# Side-chain choices in a minibinder against a discoidin domain protein

The target is a discoidin domain-containing protein from Actinomycetes, and the sequence used may be one domain of it. Its site combines a strand near the C-terminus, open to backbone pairing, with an N-terminal loop and neighbouring hydrophobic side chains. Every structure and outcome here is computed by prediction, not measured.

Target sequence: MAANAVDGDANTYWESTDNAFPQTFTLDLGSSTAVGKLVMLLPPSTSWGARTQTLSVLDSTDGSSYSTLVPSATYSFDPNTGNTATITLPAGTTTRYLQLTFTANSAWPAGQLSELQAYAP

Starting minibinder, 69 residues: QKPLVRTFNLRARYKGSDERYSIYFTLKKDKLVGVKSESEDGGPPLSDAEARALYEIYKDYFDDPELLR

Computed backbone of the complex, before any changes:
């Protein structure tokens, strides 16, 4: 029923505006939540060849005032191992909002992300 | 170990429109708990009902994007 409301071209990834670094992607956990790590996913297809993305992680309790949680680092994505990258969060992290700030990508002039997962400590 | 929260992105063109939308689905415990959309062309977002309909169409493909190709 509802499945027939939209007809068109669809992709299962987020991509920031080309050549517009820095770019942000924000995850709202819904409430203050203890989190231990984040897992970033790109499509596992070999057409999504290996790349790196450089980004930092910020946190916020109100969605407006953000503090750096994980300093900028470069993460590798390899389709031969699932095209995933893991960010270990500091011990004791409890927050509602997590924001990824992308500053570089070795393969494309934009931040790219298919899925973001947050895990308990 | 299962994630506490997953957020998926979908970029789709609305039926009968030239506008493209970025749609975000938030899941907790494998249940859809939130939807958000933005027009990529400066227009208004999709309604929650429209975004939820997109989730129902594409929900089985989020874990295997190869199925969309």
């Amino acid at each position: 029923m509802a499945a027939n409301a939209v007809d068109g071209d669809a992709n299962t990834y987020w991509e920031s505006t080309d050549n517009a670094f820095p770019q942000t992607f924000t995850l709202d956990l819904g409430s203050s939540t203890a989190v231990g790590k984040l897992v970033m996913l790109l499509p596992p297809s070999t057409s999504w060849g290996a790349r790196t993305q450089t980004l930092s992680v910020l946190d916020s309790t109100d969605g407006s005032s953000y503090s750096t949680l994980v300093p900028s680092a470069t993460y590798s994505f390899d389709p031969n191992t699932g095209n995933t990258a893991t960010i270990t969060l500091p011990a004791g992290t409890t927050t509602r909002y997590l924001q990824l700030t992308f500053t570089a990508n070795s393969a494309w002039p934009a931040g790219q992300l298919s899925e973001l997962q947050a895990y308990a400590p | 170990q299962k994630p506490l929260v997953r957020t998926f992105n979908l970029r789709a063109r609305y039926k009968g429109s030239d506008e493209r939308y970025s749609i975000y689905f938030t899941l907790k415990k494998d249940k859809l708990v939130g939807v958000k959309s933005e027009s990529e062309d400066g227009g208004p977002p999709l309604s929650d009902a429209e975004a939820r309909a997109l989730y129902e169409i594409y929900k089985d493909y989020f874990d295997d994007p190869e199925l969309l190709r």

The binder's first strand pairs with target Ala118 and Leu116, then continues alongside the loop at target Asn11. A second strand, a helix and the binder's tail add flanking contacts. Each round makes one substitution in the parent, meaning the best design so far.

## The middle of the first strand

Round 1 puts arginine in place of Leu10, and the rank is about the same, so the parent stays. Leucine only grazes target Ala10, Asn11 and Thr12, whereas arginine rests against Thr12. Losses elsewhere, including the contact of binder Tyr24 with target Phe25, may offset that closer fit.

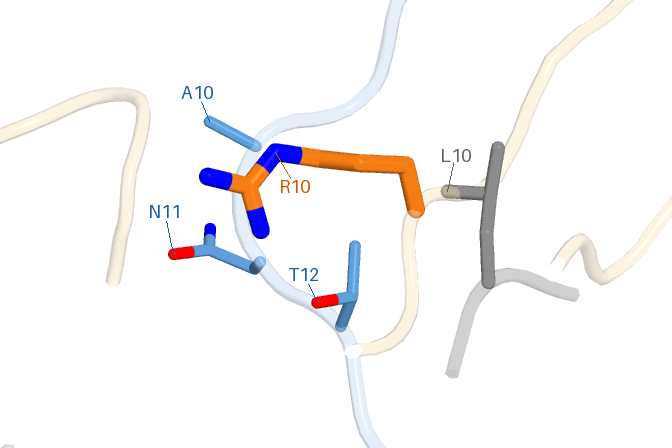
Arginine (orange) in place of Leu10 (gray), with target Ala10, Asn11 and Thr12 (blue). Throughout, dashed lines are the polar contacts of just the one model drawn; the discussion ignores those that don't recur across predictions.

In round 2, methionine in place of Asn9 gives a predicted gain. Asparagine lies against target Tyr13, Trp14 and Phe25 and hydrogen bonds to the Leu113 backbone. Methionine keeps those aromatic neighbours, also packs against target Leu113, Ser114 and Glu115, and pairs its backbone with Tyr13 and Ser114. A flexible, nonpolar side chain probably suits this largely hydrophobic spot better than an amide does. The variant becomes the parent.

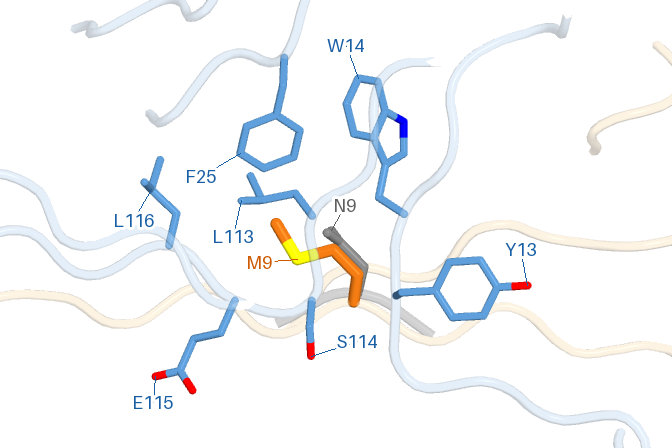
Methionine in place of Asn9, with target Tyr13, Trp14, Phe25 and Leu113 through Leu116.

## The binder's two ends

With leucine in place of Gln1, round 3 ranks lower. Leucine settles against target Tyr119, which glutamine only brushes in this parent, but binder Arg13 and Glu50 lose their packing with target Asp9 and Ala2, respectively. A closer local contact need not improve the whole interface.

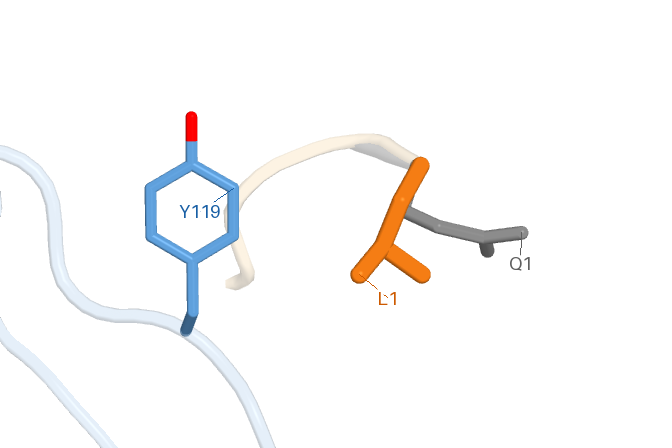
Leucine in place of Gln1, beside target Tyr119.

Round 4 tries valine in place of Glu66, with no appreciable change in rank. Glutamate, in the binder's tail, hydrogen bonds to target Ser45, while valine has no lasting contact with the target. That bond appears dispensable, although the parent keeps its glutamate.

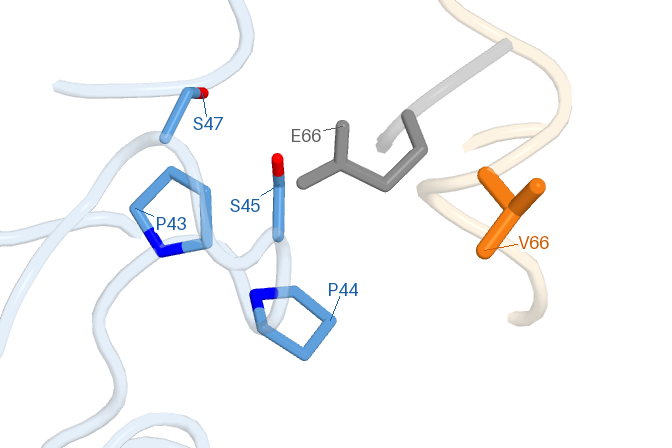
Valine in place of Glu66, near target Pro43, Pro44, Ser45 and Ser47.

Tryptophan in place of Pro3 brings a predicted loss in round 5. Proline, just ahead of the first strand, touches target Gln117 and Tyr119; tryptophan retains only Tyr119. The compact proline ring may fit this surface better, or may steady the entry into the strand.

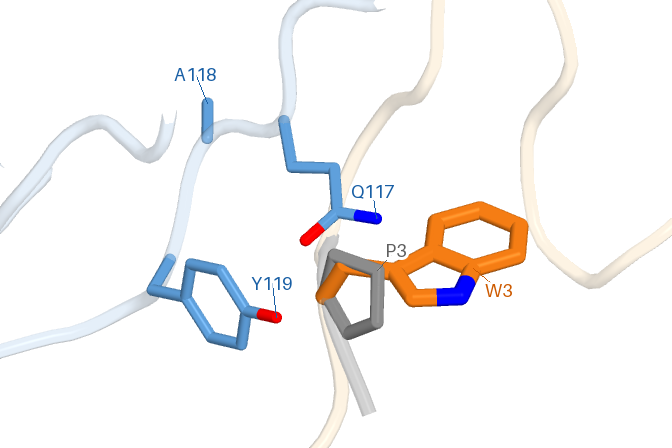
Tryptophan in place of Pro3, with target Gln117, Ala118 and Tyr119.

Round 6, leucine in place of Glu66, ranks level with the parent and is not kept. Leucine still touches target Ser45, but its side chain cannot hydrogen bond. Together with the valine result, this suggests that little depends on position 66.

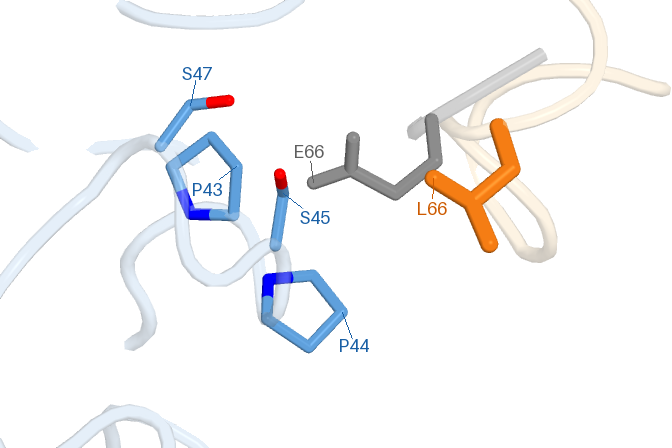
Leucine in place of Glu66, near target Pro43, Pro44, Ser45 and Ser47.

## Basic residues at either end of the first strand

In round 7, histidine in place of Arg13 leaves the rank essentially unchanged. Arginine forms a salt bridge with target Asp9. Histidine keeps contact with Asp9 and makes a backbone hydrogen bond with target Asp7, but the bridge disappears, as does the one from binder Arg20 to Asp9. The charge pair thus seems replaceable, though Arg13 stays in the parent.

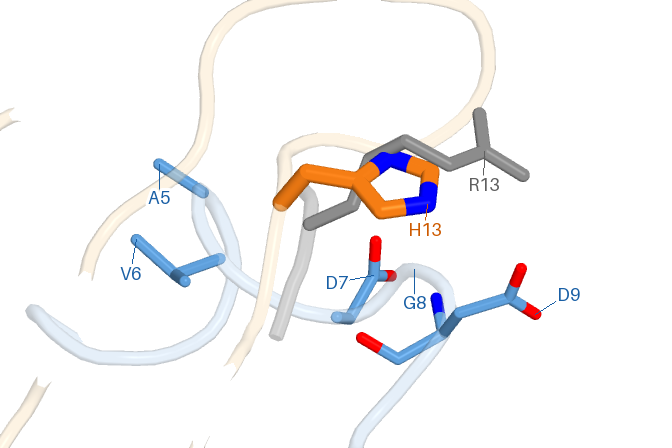
Histidine in place of Arg13, with target Ala5 through Asp9.

Arginine in place of Lys2 makes little difference in round 8, and lysine is retained. Both residues merely skim target Tyr119, so exchanging one positive side chain for another offers the target little that is new.

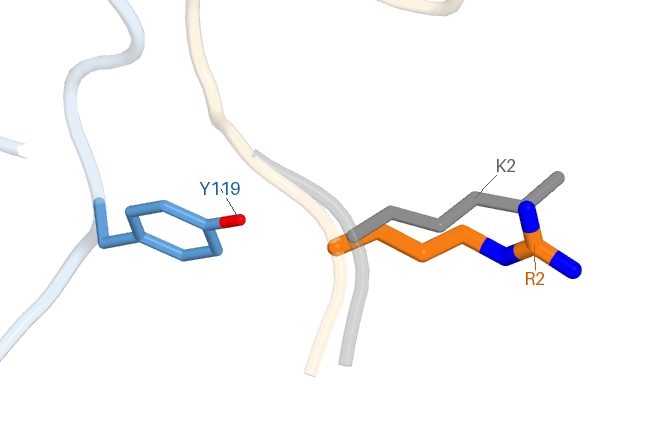
Arginine in place of Lys2, beside target Tyr119.

## The paired strands

Round 9 places valine in place of Thr7 and ranks higher. Both residues pair their backbone with target Leu116, so the direct contacts do not explain the gain; further along, binder Leu10 now packs against target Thr12. Valine exchanges a hydroxyl for a methyl group, which plausibly suits the nonpolar surroundings of target Phe25 and Leu27. Val7 joins Met9 in the parent.

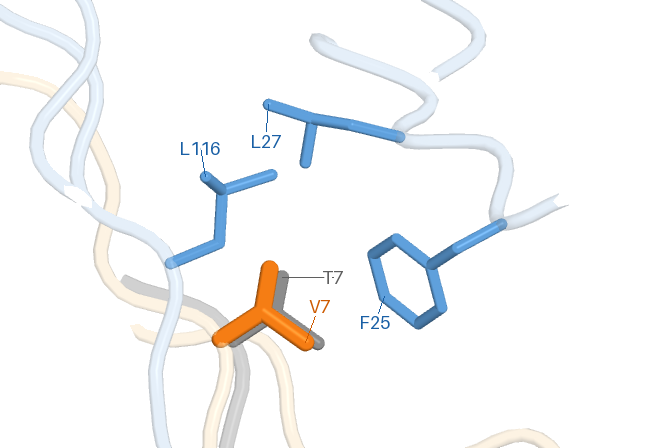
Valine in place of Thr7, with target Phe25, Leu27 and Leu116.

Asparagine in place of Met9, the reversal tested in round 10, is a predicted loss. Backbone pairing with target Tyr13 and Ser114 survives, and a hydrogen bond to the Trp14 backbone appears, but packing against target Phe25, Leu113, Ser114 and Glu115 is gone. This points to side-chain packing as the source of methionine's advantage.

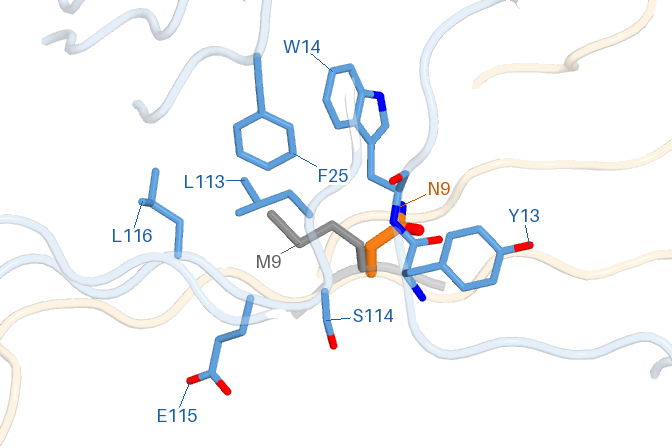
Asparagine in place of Met9, with target Tyr13, Trp14, Phe25 and Leu113 through Leu116.

In round 11, proline in place of Phe8 yields a predicted gain. Either ring lies against target Glu115, but with proline, binder Pro3 gains packing against target Gln117, binder Arg6 against Glu115, and binder Tyr61 against Thr12. Proline often disrupts strands because it lacks an amide hydrogen; here its restricted backbone may favor a shape that fits the site. Pro8 is carried forward.

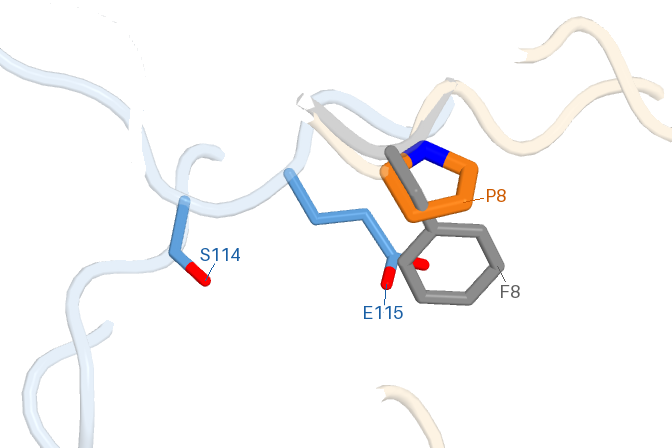
Proline in place of Phe8, beside target Ser114 and Glu115.

## The C-terminal residue

Round 12 introduces serine in place of Arg69, and the design ranks lower. In the parent, this terminal residue hydrogen bonds to the backbone of target Ala10 and, through its own backbone, to target Thr12. Serine finds no stable partner, and binder Leu68 loses contact with target Pro43 and Pro44. Arginine's reach probably helps hold the tail against the target.

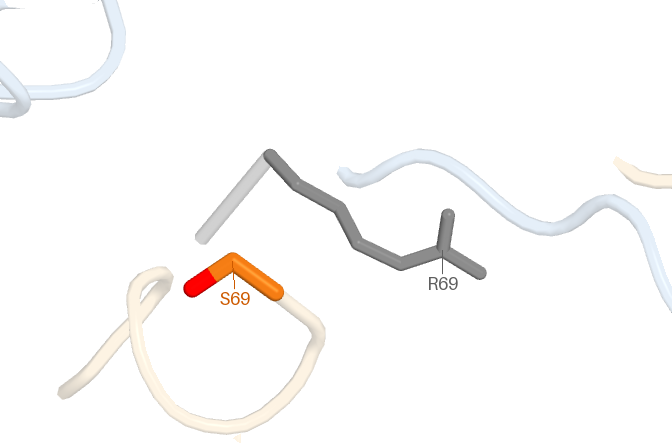
Serine in place of Arg69, with the old binder laid onto the new pose and no target residue close enough to draw.

## Side chains along the first strand

Leucine in place of Val7 ranks about even with the parent in round 13. It preserves the backbone pairing with target Leu116 and reaches target Phe25 and Leu27, yet the added packing brings no clear benefit. Nonpolar character may matter more than size here, and valine remains.

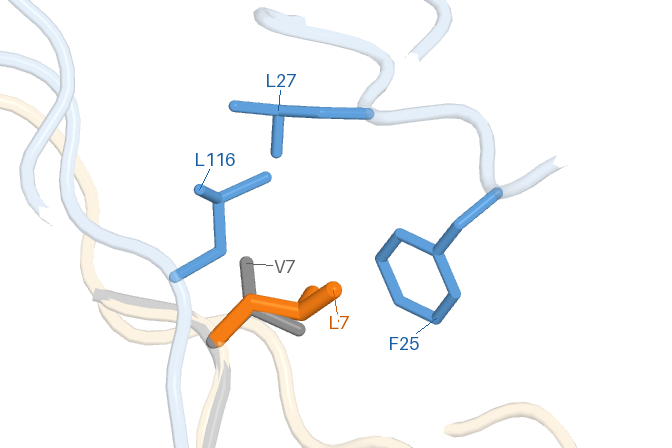
Leucine in place of Val7, with target Phe25, Leu27 and Leu116.

For round 14, alanine in place of Leu10 produces a predicted loss. Leucine lies against target Thr12, whereas alanine makes only glancing contact with target Asn11, Thr12 and Tyr13. Binder Ala12 also loses its contact with target Ala10. A methyl group seems too short to support this stretch of the interface.

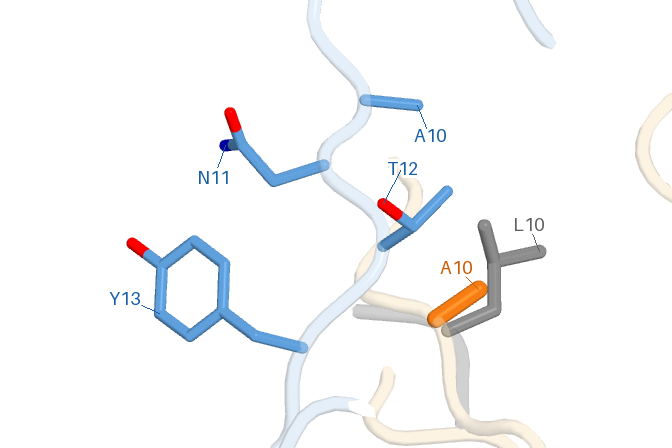
Alanine in place of Leu10, with target Ala10 through Tyr13.

With valine in place of Arg6, round 15 ranks far lower. Arginine packs against target Glu115 and forms a salt bridge with it. Valine touches Glu115 and Gln117 but offers no countercharge, and binder Pro8, Tyr61 and Leu68 also lose contacts. The charge pair is likely important, since valine's general preference for strands does not compensate.

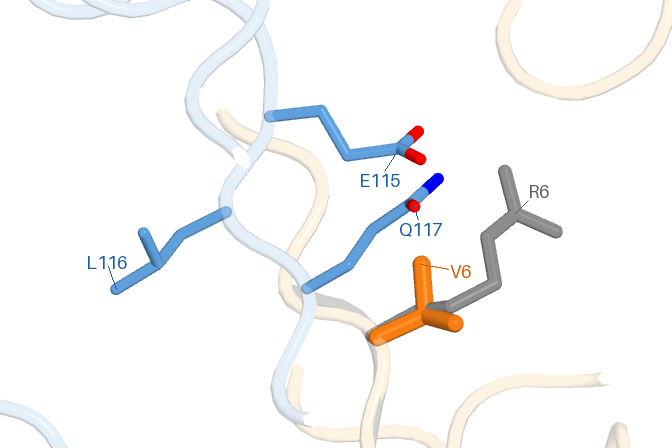
Valine in place of Arg6, with target Glu115, Leu116 and Gln117.

Round 16 tests glycine in place of Arg13, and the predicted loss is large. The parent's arginine bridges to target Asp9, but the variant cannot be placed reliably, so its contacts are unknown. Because histidine is tolerated, lost charge alone is an unlikely cause. Removing the whole side chain and loosening the backbone may be the greater cost.

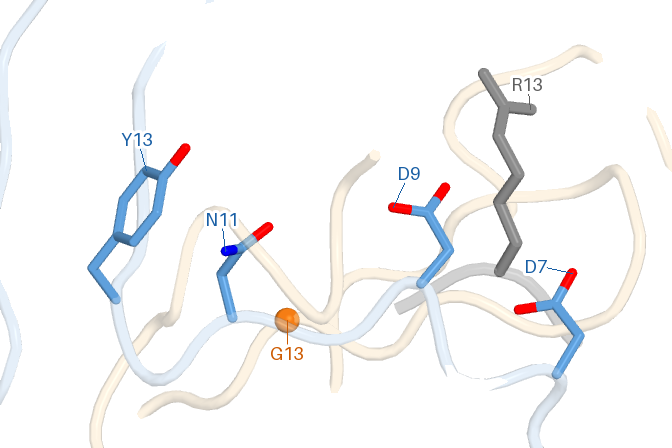
Glycine in place of Arg13, laid onto the parent's pose, with target Asp7, Asp9, Asn11 and Tyr13.

Threonine in place of Leu10 ranks far lower in round 17. Leucine's packing against target Thr12 gives way to faint contact with Thr12 and Tyr13, while binder Met9 loses packing with target Tyr13 and binder Phe62 with target Thr12. Arginine's earlier tolerance and alanine's loss suggest that this position needs length. Threonine's polar branch, close to the backbone, may add a further penalty.

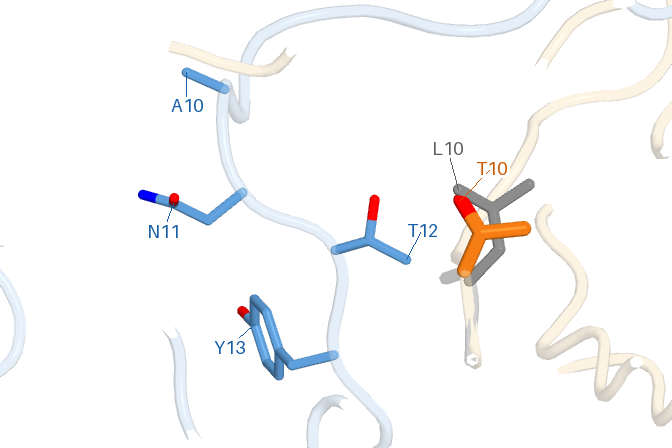
Threonine in place of Leu10, with target Ala10 through Tyr13.

## The whole interface

The best design is that of round 11, which carries Val7, Pro8 and Met9. It ranks far higher than the start, and its interface is predicted with confidence.

Final sequence: QKPLVRVPMLRARYKGSDERYSIYFTLKKDKLVGVKSESEDGGPPLSDAEARALYEIYKDYFDDPELLR

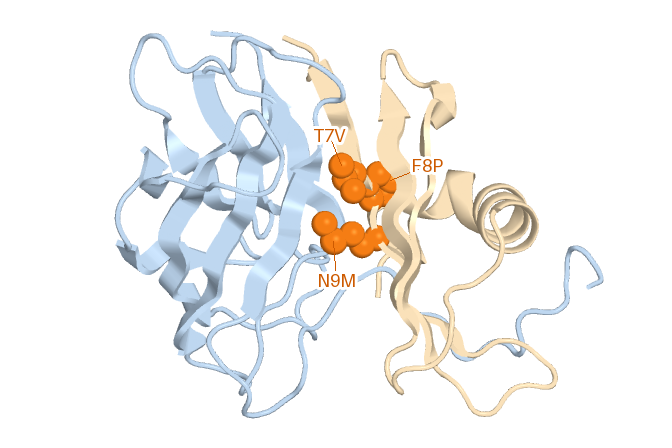
The final complex, with the target pale blue, the binder pale orange and the side chains that differ from the start as orange spheres.

The predictions favor a binder strand that pairs with target Ala118, Leu116 and Ser114 and continues along the target's N-terminal loop. On that strand, they favor arginine at position 6 opposite target Glu115, a nonpolar valine or leucine at 7, proline at 8, and methionine at 9 against target Tyr13, Trp14 and Phe25. Binder position 10 does best with a side chain long enough to reach target Thr12, and position 13 with arginine or histidine beside target Asp9. At the binder's ends, Gln1, Pro3 and Arg69 are preferred, while positions 2 and 66 tolerate the substitutions tried.

The same predictions argue against threonine at 7, asparagine at 9, short side chains at 10 or 69, and bulky hydrophobic replacements at 1 or 3. The largest predicted losses come from valine at 6, threonine at 10 and glycine at 13.